# Mutating a minibinder against a carboxymuconolactone decarboxylase family protein

The binder covers a largely helical surface of a carboxymuconolactone decarboxylase family protein from *Paracoccus laeviglucosivorans*. Aliphatic side chains run across this surface, with charged residues, histidines and loops around them. All structures and binding changes described here are computed, not measured in the laboratory.

Target sequence: MGRFAKERNDYLSSPDMIALTLGRIVALHLSRNMEVSHYHIRARLGSIIDQEPGHVPVAVSKEMAIAAMAHLNRCPG

Starting binder sequence: SSEEAIELILFGVLIVLRRNEASREETYRLFTKVFRQLVGDKYSPDEIAAEFSRLRERVREFARREARR

The predicted pose of the binder on its target:
């Protein structure tokens, strides 16, 4: 279980998969005429992680959102 | 860097718009809109177009890798 969970987390943390997750959030915001900024993207990720009711992009799981948030937290600036 | 995060976001947007079969014109319009919302208006249209072209090629490479998996 731990080895498979680590391998899955490594896959979800790859730059390409994080890009897909972030792109899905932006696409949702564009489709709903919602703001696109670092702040709003982080807020959406947090809402998905906490499973809050609201706008959730198609095919973005809690795990994917955690990986994307972790990556953004490692980006200076 | 913040530049790296911005490129990753823009790359992801292009992947999703391609999968949604957006036209090239619609994709460029939305790319420009997102670009300016993330970095402001300090870049010229030529600089935005150059980044768009560069990232579109990366999206084609990504699609080729996914097709081989």
């Amino acid at each position: 279980m731990g080895r498979f969970a680590k391998e899955r987390n490594d896959y979800l943390s790859s730059p390409d998969m994080i890009a897909l997750t972030l792109g899905r959030i932006v696409a949702l915001h564009l489709s709903r005429n919602m703001e696109v900024s670092h702040y709003h993207i982080r807020a959406r990720l947090g809402s998905i992680i906490d499973q809050e009711p609201g706008h959730v992009p198609v095919a973005v799981s809690k795990e994917m959102a955690i990986a994307a948030m972790a990556h953004l937290n490692r980006c200076p600036g | 860097s913040s530049e790296e995060a911005i490129e990753l976001i823009l790359f992801g947007v292009l992947i999703v718009l391609r999968r949604n079969e957006a036209s090239r014109e619609e994709t460029y319009r939305l790319f420009t809109k997102v670009f300016r919302q993330l970095v402001g208006d300090k870049y010229s249209p030529d600089e935005i177009a150059a980044e768009f072209s560069r990232l579109r090629e990366r999206v084609r490479e990504f699609a080729r890798r996914e097709a081989r998996r």

The binder has 69 residues. Helix 1 lies along the target's Ala19, Leu22, Gly23 and Val26, helix 2 meets its Leu30 and Val36, and helix 3 contributes a salt bridge from binder Arg65 to target Asp16. Each round mutates the current lead, initially the starting design. Mutated positions always belong to the binder.

## Round 1: Leu8→Thr

The Leu8→Thr variant is predicted to bind more tightly than the starting design. In helix 1, leucine rests against target Ile18, Ala19, Leu22 and His71. Threonine gives up Ile18, keeps the rest and hydrogen-bonds to His71. Its smaller size, its hydroxyl or both may suit this partly polar site. The variant becomes the current lead.

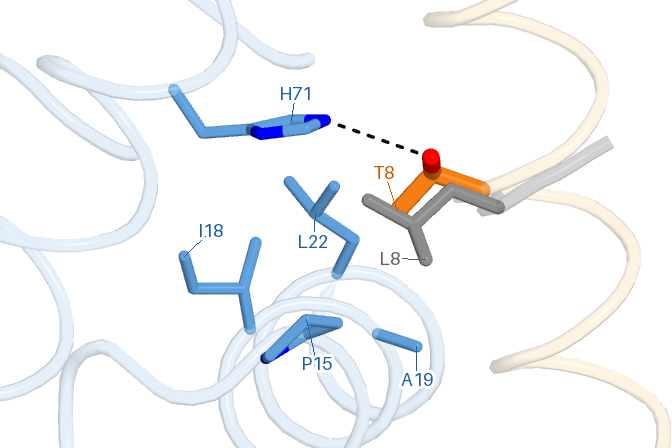
Leu8→Thr beside target Ile18, Ala19, Leu22 and His71, with the old side chain gray, the new one orange and target residues blue. In every panel, a dashed line is a polar contact in that particular model; some don't hold up in repeat predictions, and the text doesn't count them.

## Round 2: Thr8→His and Arg19→Ile

With Thr8→His and Arg19→Ile, both in helix 1, modelled affinity sinks far below that of the current lead. His8 still hydrogen-bonds to target His71 but loses Ala19 and Leu22, suggesting that the ring fits poorly. Ile19 removes a positive charge near target Arg24 but only grazes Leu20. Either mutation could be responsible, and both are discarded.

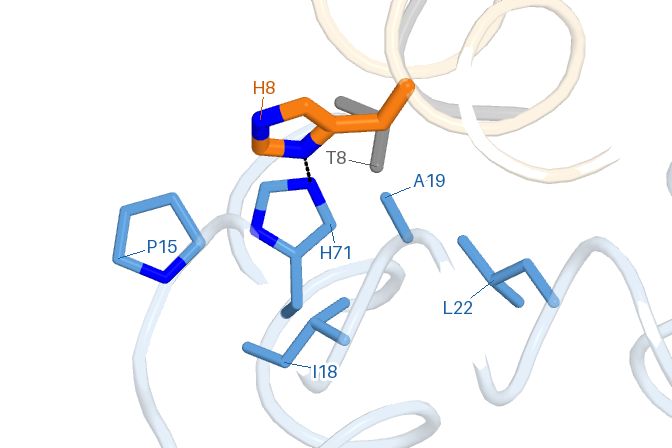
Thr8→His with target Ala19, Leu22 and His71.

## Round 3: Gly12→Glu and Ile15→Tyr

The Gly12→Glu, Ile15→Tyr variant is predicted to be a far worse binder than the current lead. In helix 1, Gly12 lightly touches target Ala19, Leu20 and Gly23, while Ile15 brushes Leu20. The mutant cannot be placed reliably, so its contacts are unknown. A charged side chain may find no room where glycine faces the target helix, though the tyrosine could also contribute. Neither is kept.

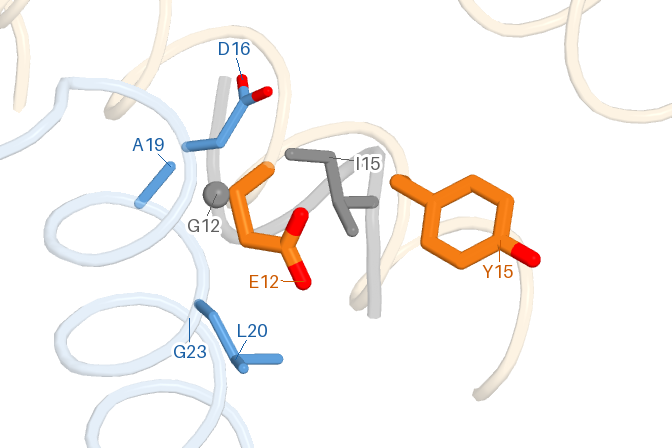
Gly12→Glu and Ile15→Tyr with target Asp16, Ala19, Leu20 and Gly23.

## Round 4: Ser1→Gly

Computed binding strength for Ser1→Gly seems level with the current lead. The N-terminal serine skims target Cys75 and Pro76. Glycine makes a backbone hydrogen bond to Pro76, while binder Ser2 loses contact with target Gly77. This exchange between flexible chain ends appears to matter little, and Ser1 stays.

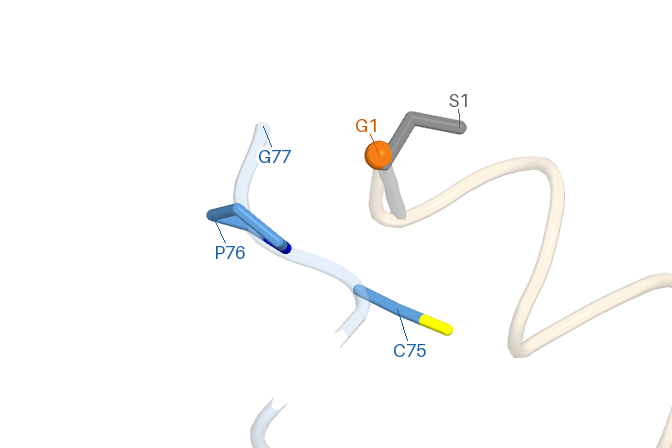
Ser1→Gly with target Cys75, Pro76 and Gly77.

## Round 5: Glu4→Pro and Val16→Leu

Glu4→Pro with Val16→Leu, both in helix 1, moves predicted binding downward. Glu4 grazes target Cys75, and proline makes only faint contact with His71, Cys75 and Pro76. Leu16 adds target Leu20 to valine's contacts with Gly23 and Arg24. Elsewhere, binder Ser2 and Lys33 lose target Gly77 and Leu30, respectively. Proline may disturb the helix, or the longer leucine may shift it. The pair is dropped.

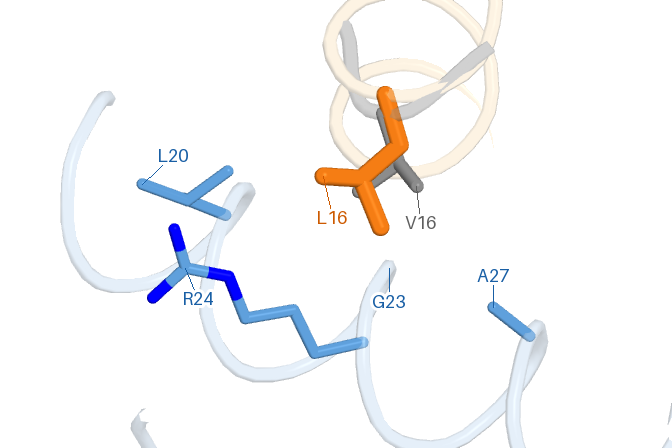
Val16→Leu with target Leu20, Gly23, Arg24 and Ala27.

## Round 6: Ser53→Glu

The Ser53→Glu variant is expected to bind about as well as the current lead. Neither residue at this helix 3 position makes lasting contact with the target, so the added charge presumably has nothing to act on. The lead is unchanged.

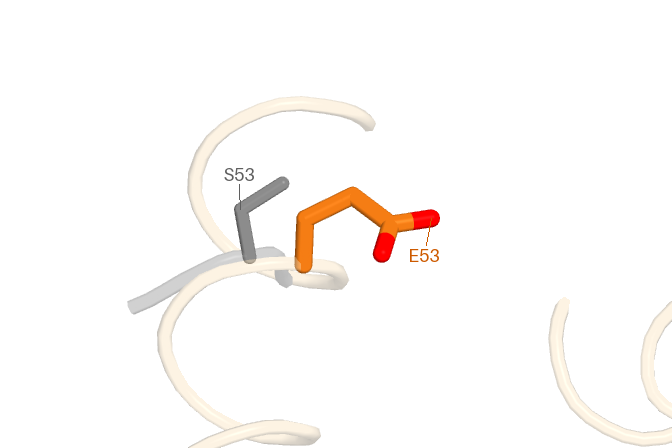
Ser53→Glu, with no target residue close enough to be drawn.

## Round 7: Ile6→Thr

With Ile6→Thr, predicted affinity rises above that of the current lead. Isoleucine, in helix 1, has no stable partner on the target. Threonine hydrogen-bonds to target His38, and binder Leu38 also settles against that histidine. A small hydroxyl-bearing side chain seems to engage a polar group that isoleucine could not. The mutation is carried forward.

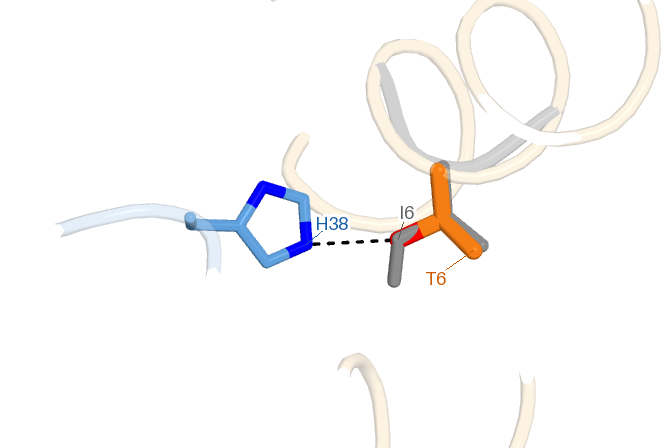
Ile6→Thr with target His38.

## Round 8: Phe11→Tyr and Ala49→Asp

The Phe11→Tyr, Ala49→Asp variant is modelled as a better binder than the current lead. Tyr11, in helix 1, retains phenylalanine's contact with target Ala19 and adds a hydrogen bond to Asp16. Position 49, in helix 3, stays clear of the target before and after. Binder Gln37 loses its hydrogen bond to the target Val36 backbone. The tyrosine hydroxyl is a plausible source of the gain, but it is not tested alone. Both mutations enter the lead.

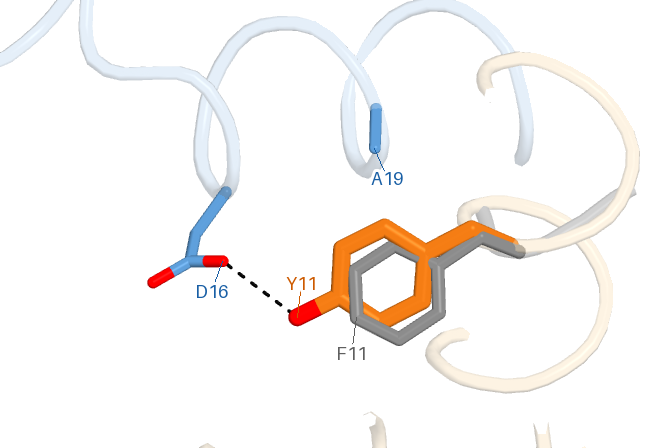
Phe11→Tyr with target Asp16 and Ala19.

## Round 9: Leu38→Asn and Phe62→Met

Predicted binding strength for Leu38→Asn with Phe62→Met is lower than for the current lead. In helix 2, Leu38 lies against target Ser37 and His38. Asparagine still touches Ser37 and hydrogen-bonds to the backbone at Val36 and His38. In helix 3, Met62 contacts target Asp16 as phenylalanine does.

Helix 2 gains further contacts with target Leu30 and Val36, while binder Ser1 loses a backbone hydrogen bond to target Pro76. The new bonds may not repay the cost of desolvating an amide, or the aromatic ring at position 62 may be missed. Neither mutation is retained.

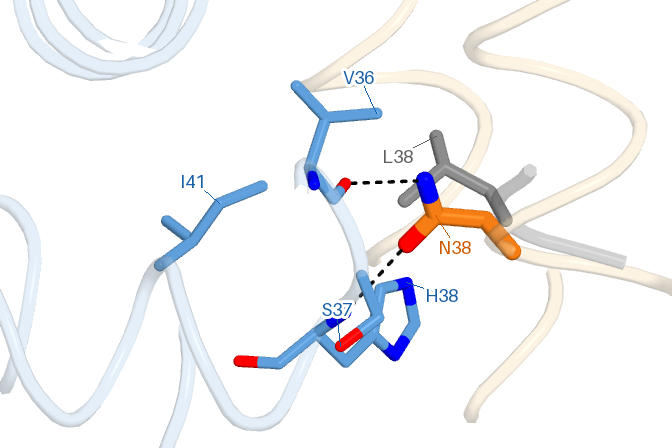
Leu38→Asn with target Val36, Ser37, His38 and Ile41.

## Round 10: Val16→Ala and Gln37→Tyr

Val16→Ala with Gln37→Tyr leaves predicted binding essentially where it is. Ala16, in helix 1, keeps target Gly23 but no longer reaches Arg24. Tyr37, in helix 2, leans on target Val36 as glutamine does. Binder Tyr11 and Ile15 gain packing against target Asp16 and Leu20, respectively, which may offset the smaller side chain at position 16. The lead stands.

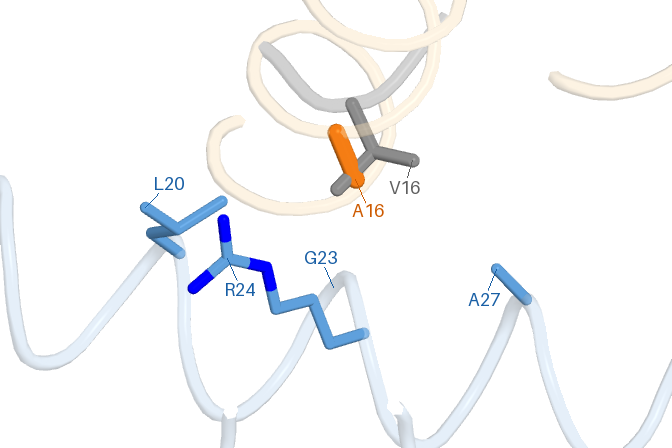
Val16→Ala with target Leu20, Gly23, Arg24 and Ala27.

## Round 11: Thr8→Ala and Thr27→Ala

The Thr8→Ala, Thr27→Ala variant is expected to bind as well as the current lead. Ala8 loses the hydrogen bond to target His71 and only brushes Ala19, Leu22 and His71. Position 27, in helix 2, has no persistent target contact in either form, and binder Tyr11 gains packing against target Asp16.

The His71 bond thus appears dispensable, and the histidine variant in round 2 fares badly despite keeping it. Small size better explains the results at position 8. Both threonines stay.

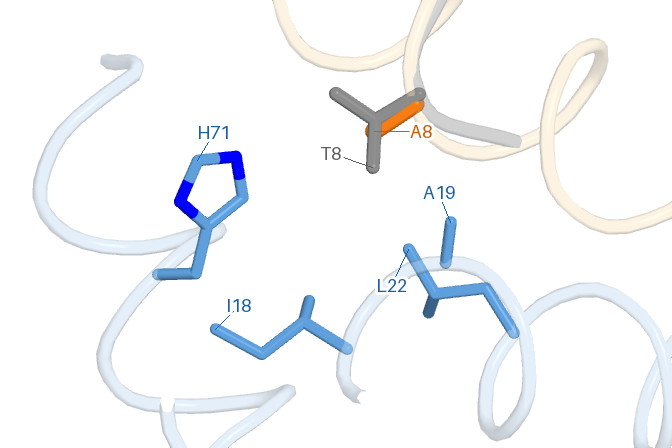
Thr8→Ala with target Ile18, Ala19, Leu22 and His71.

## Round 12: Glu4→His and Arg19→Tyr

With Glu4→His and Arg19→Tyr, modelled affinity stays level with the current lead. His4 extends glutamate's contact with target Cys75 to Pro76. Tyr19 replaces a like-charge approach to target Arg24 with packing against Leu20. Both helix 1 changes look chemically favorable, so the contacts do not explain the lack of gain. They are not adopted.

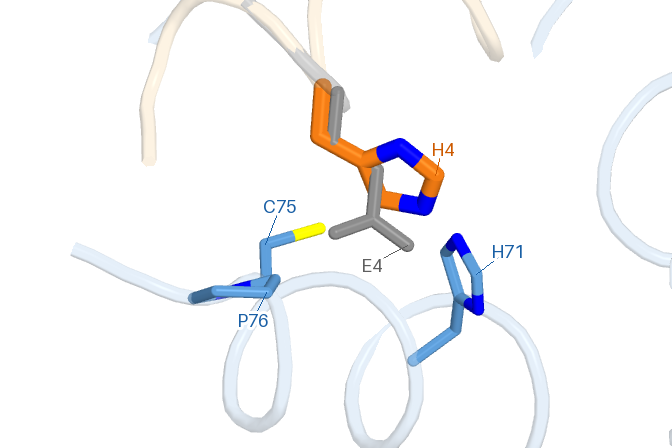
Glu4→His with target His71, Cys75 and Pro76.

## Round 13: Phe62→Tyr

The Phe62→Tyr variant is predicted to be as good a binder as the current lead. Either ring in helix 3 rests against target Asp16. Unlike that of Tyr11, this hydroxyl forms no hydrogen bond to the target, which may be why it adds nothing. Phe62 is kept.

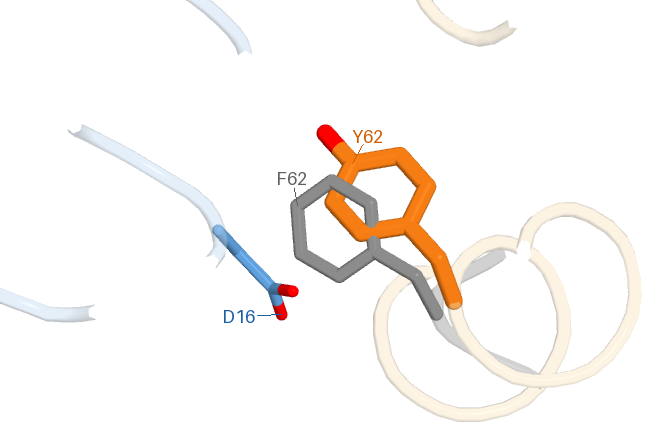
Phe62→Tyr with target Asp16.

## Round 14: Leu38→Phe

Computed binding strength for Leu38→Phe seems unchanged from the current lead. The ring keeps target Ser37 and His38 and also reaches Val36 and Ile41, while binder Tyr11 gains packing against target Asp16. However, binder Val34 loses target Leu30, and binder Gln37 loses target Val36. The larger side chain appears to trade one set of helix 2 contacts for another. Leu38 remains.

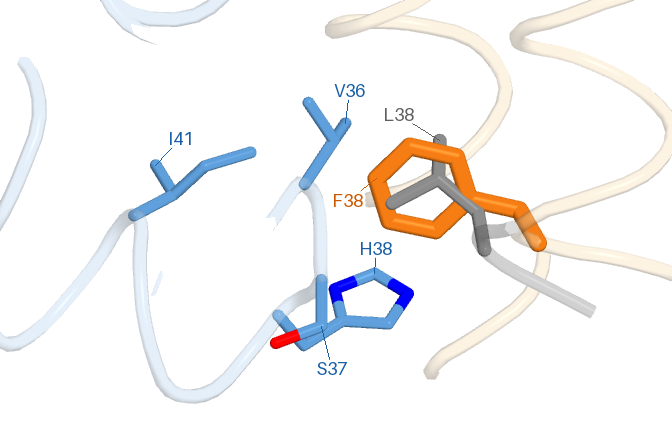
Leu38→Phe with target Val36, Ser37, His38 and Ile41.

## Round 15: Ser1→Asp

Ser1→Asp shifts predicted binding in neither direction. The N-terminus exchanges its backbone hydrogen bond to target Pro76 for packing and a backbone-mediated hydrogen bond with target His38. Binder Tyr11 again gains packing against target Asp16. The chain end seems able to use either partner, and the lead is unchanged.

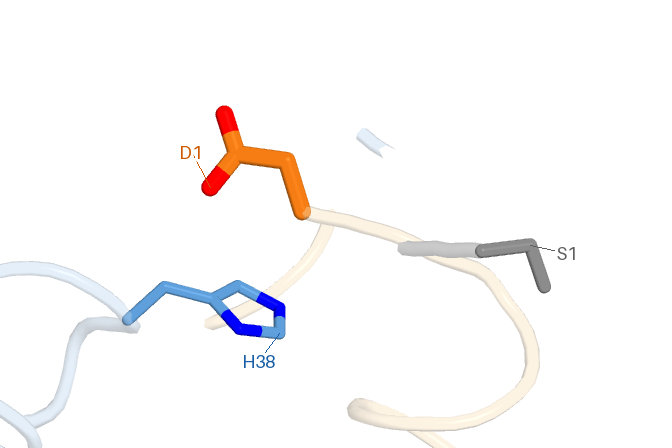
Ser1→Asp with target His38, the old binder laid onto the new pose.

## Round 16: Gly12→Tyr

The Gly12→Tyr variant is expected to bind far less tightly than the current lead. Glycine sits just within reach of target Ala19, Leu20 and Gly23, and with tyrosine no dependable complex emerges. This mutation isolates position 12. Together with round 3, it suggests that the helices approach too closely here for a large side chain, charged or aromatic. Gly12 stays.

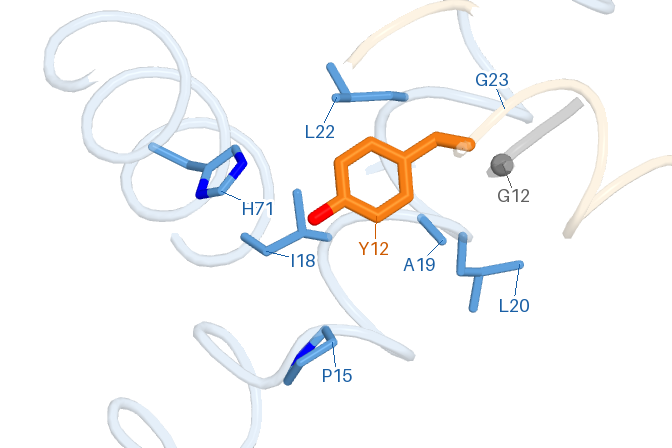
Gly12→Tyr with target Ala19, Leu20, Leu22 and Gly23.

## Round 17: Gln37→Leu and Arg58→Tyr

With Gln37→Leu and Arg58→Tyr, predicted affinity remains about that of the current lead. Leu37 preserves the helix 2 contact with target Val36, although binder Val34 loses target Leu30. In helix 3, Arg58 only skims target Pro15, and tyrosine makes no lasting contact. Extra hydrophobicity at these positions brings no evident benefit, and the pair is not kept.

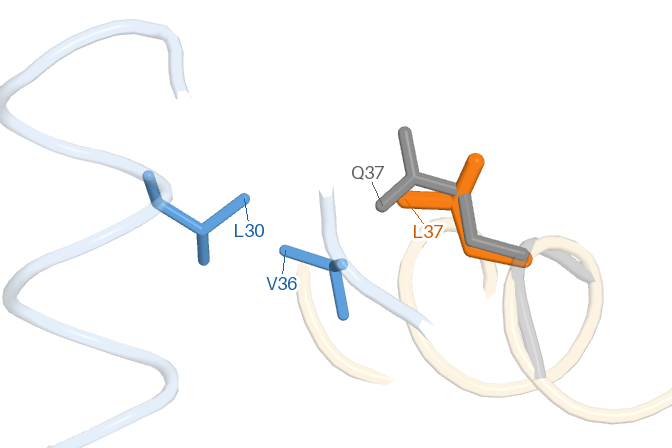
Gln37→Leu with target Leu30 and Val36.

## Round 18: Ser1→Trp and Gln37→Trp

The Ser1→Trp, Gln37→Trp variant is modelled as a worse binder than the current lead. Trp1 loses the backbone hydrogen bond to target Pro76 and merely brushes that residue. Trp37 adds target Leu30 to the existing Val36 contact. Round 15 gives up the Pro76 bond without penalty, albeit with a replacement, so its loss is an uncertain explanation. Either bulky ring may be poorly accommodated, and both are discarded.

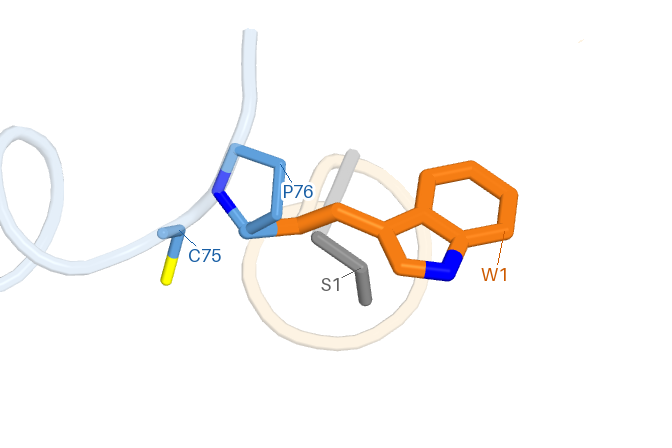
Ser1→Trp with target Cys75 and Pro76.

## Round 19: Ser2→Asn

Predicted binding strength for Ser2→Asn is level with the current lead. At the start of helix 1, serine lightly touches target His38 and Pro76, and asparagine grazes only His38. Neither polar side chain appears to contribute much, so Ser2 stays.

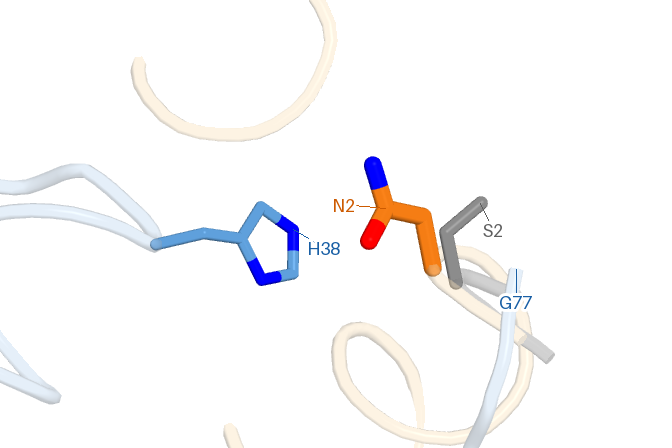
Ser2→Asn with target His38 and Gly77.

## The final design

The best design overall is the round 8 variant, carrying Ile6→Thr, Leu8→Thr, Phe11→Tyr and Ala49→Asp. It is predicted to bind far better than the starting design, and its interface is modelled with confidence.

Final binder sequence: SSEEATETILYGVLIVLRRNEASREETYRLFTKVFRQLVGDKYSPDEIDAEFSRLRERVREFARREARR

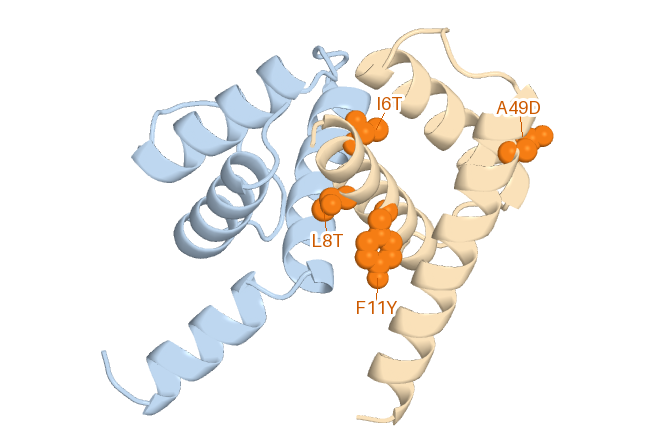
The whole final complex, with the target pale blue, the binder pale orange and the side chains that differ from the start as orange spheres.

## What this target wants from a binder

The predictions favor a closely fitting helix 1, with glycine at binder position 12 opposite target Ala19, Leu20 and Gly23. A small residue, threonine or alanine, suits position 8 beside target Leu22 and His71. Hydroxyl groups are favored where they reach a polar partner: binder Thr6 with target His38, and probably binder Tyr11 with target Asp16.

The modelled hydrophobic core places binder Ile9 against target Leu22 and Ile41, Val13 against target Val26, and Val34 against target Val26 and Leu30. These binder residues are never mutated, nor is Arg65, which pairs with target Asp16, so their importance is inferred from structure alone. The predictions also support valine or alanine at binder position 16, leucine or phenylalanine at 38, and an aromatic ring at 62.

Above all, the predictions argue against a large side chain at binder position 12. Histidine at 8, proline at 4, leucine at 16, asparagine at 38 and tryptophan at 1 or 37 also warrant caution, although each is tested only alongside another mutation. Extra contacts at the rim do not by themselves improve predicted binding.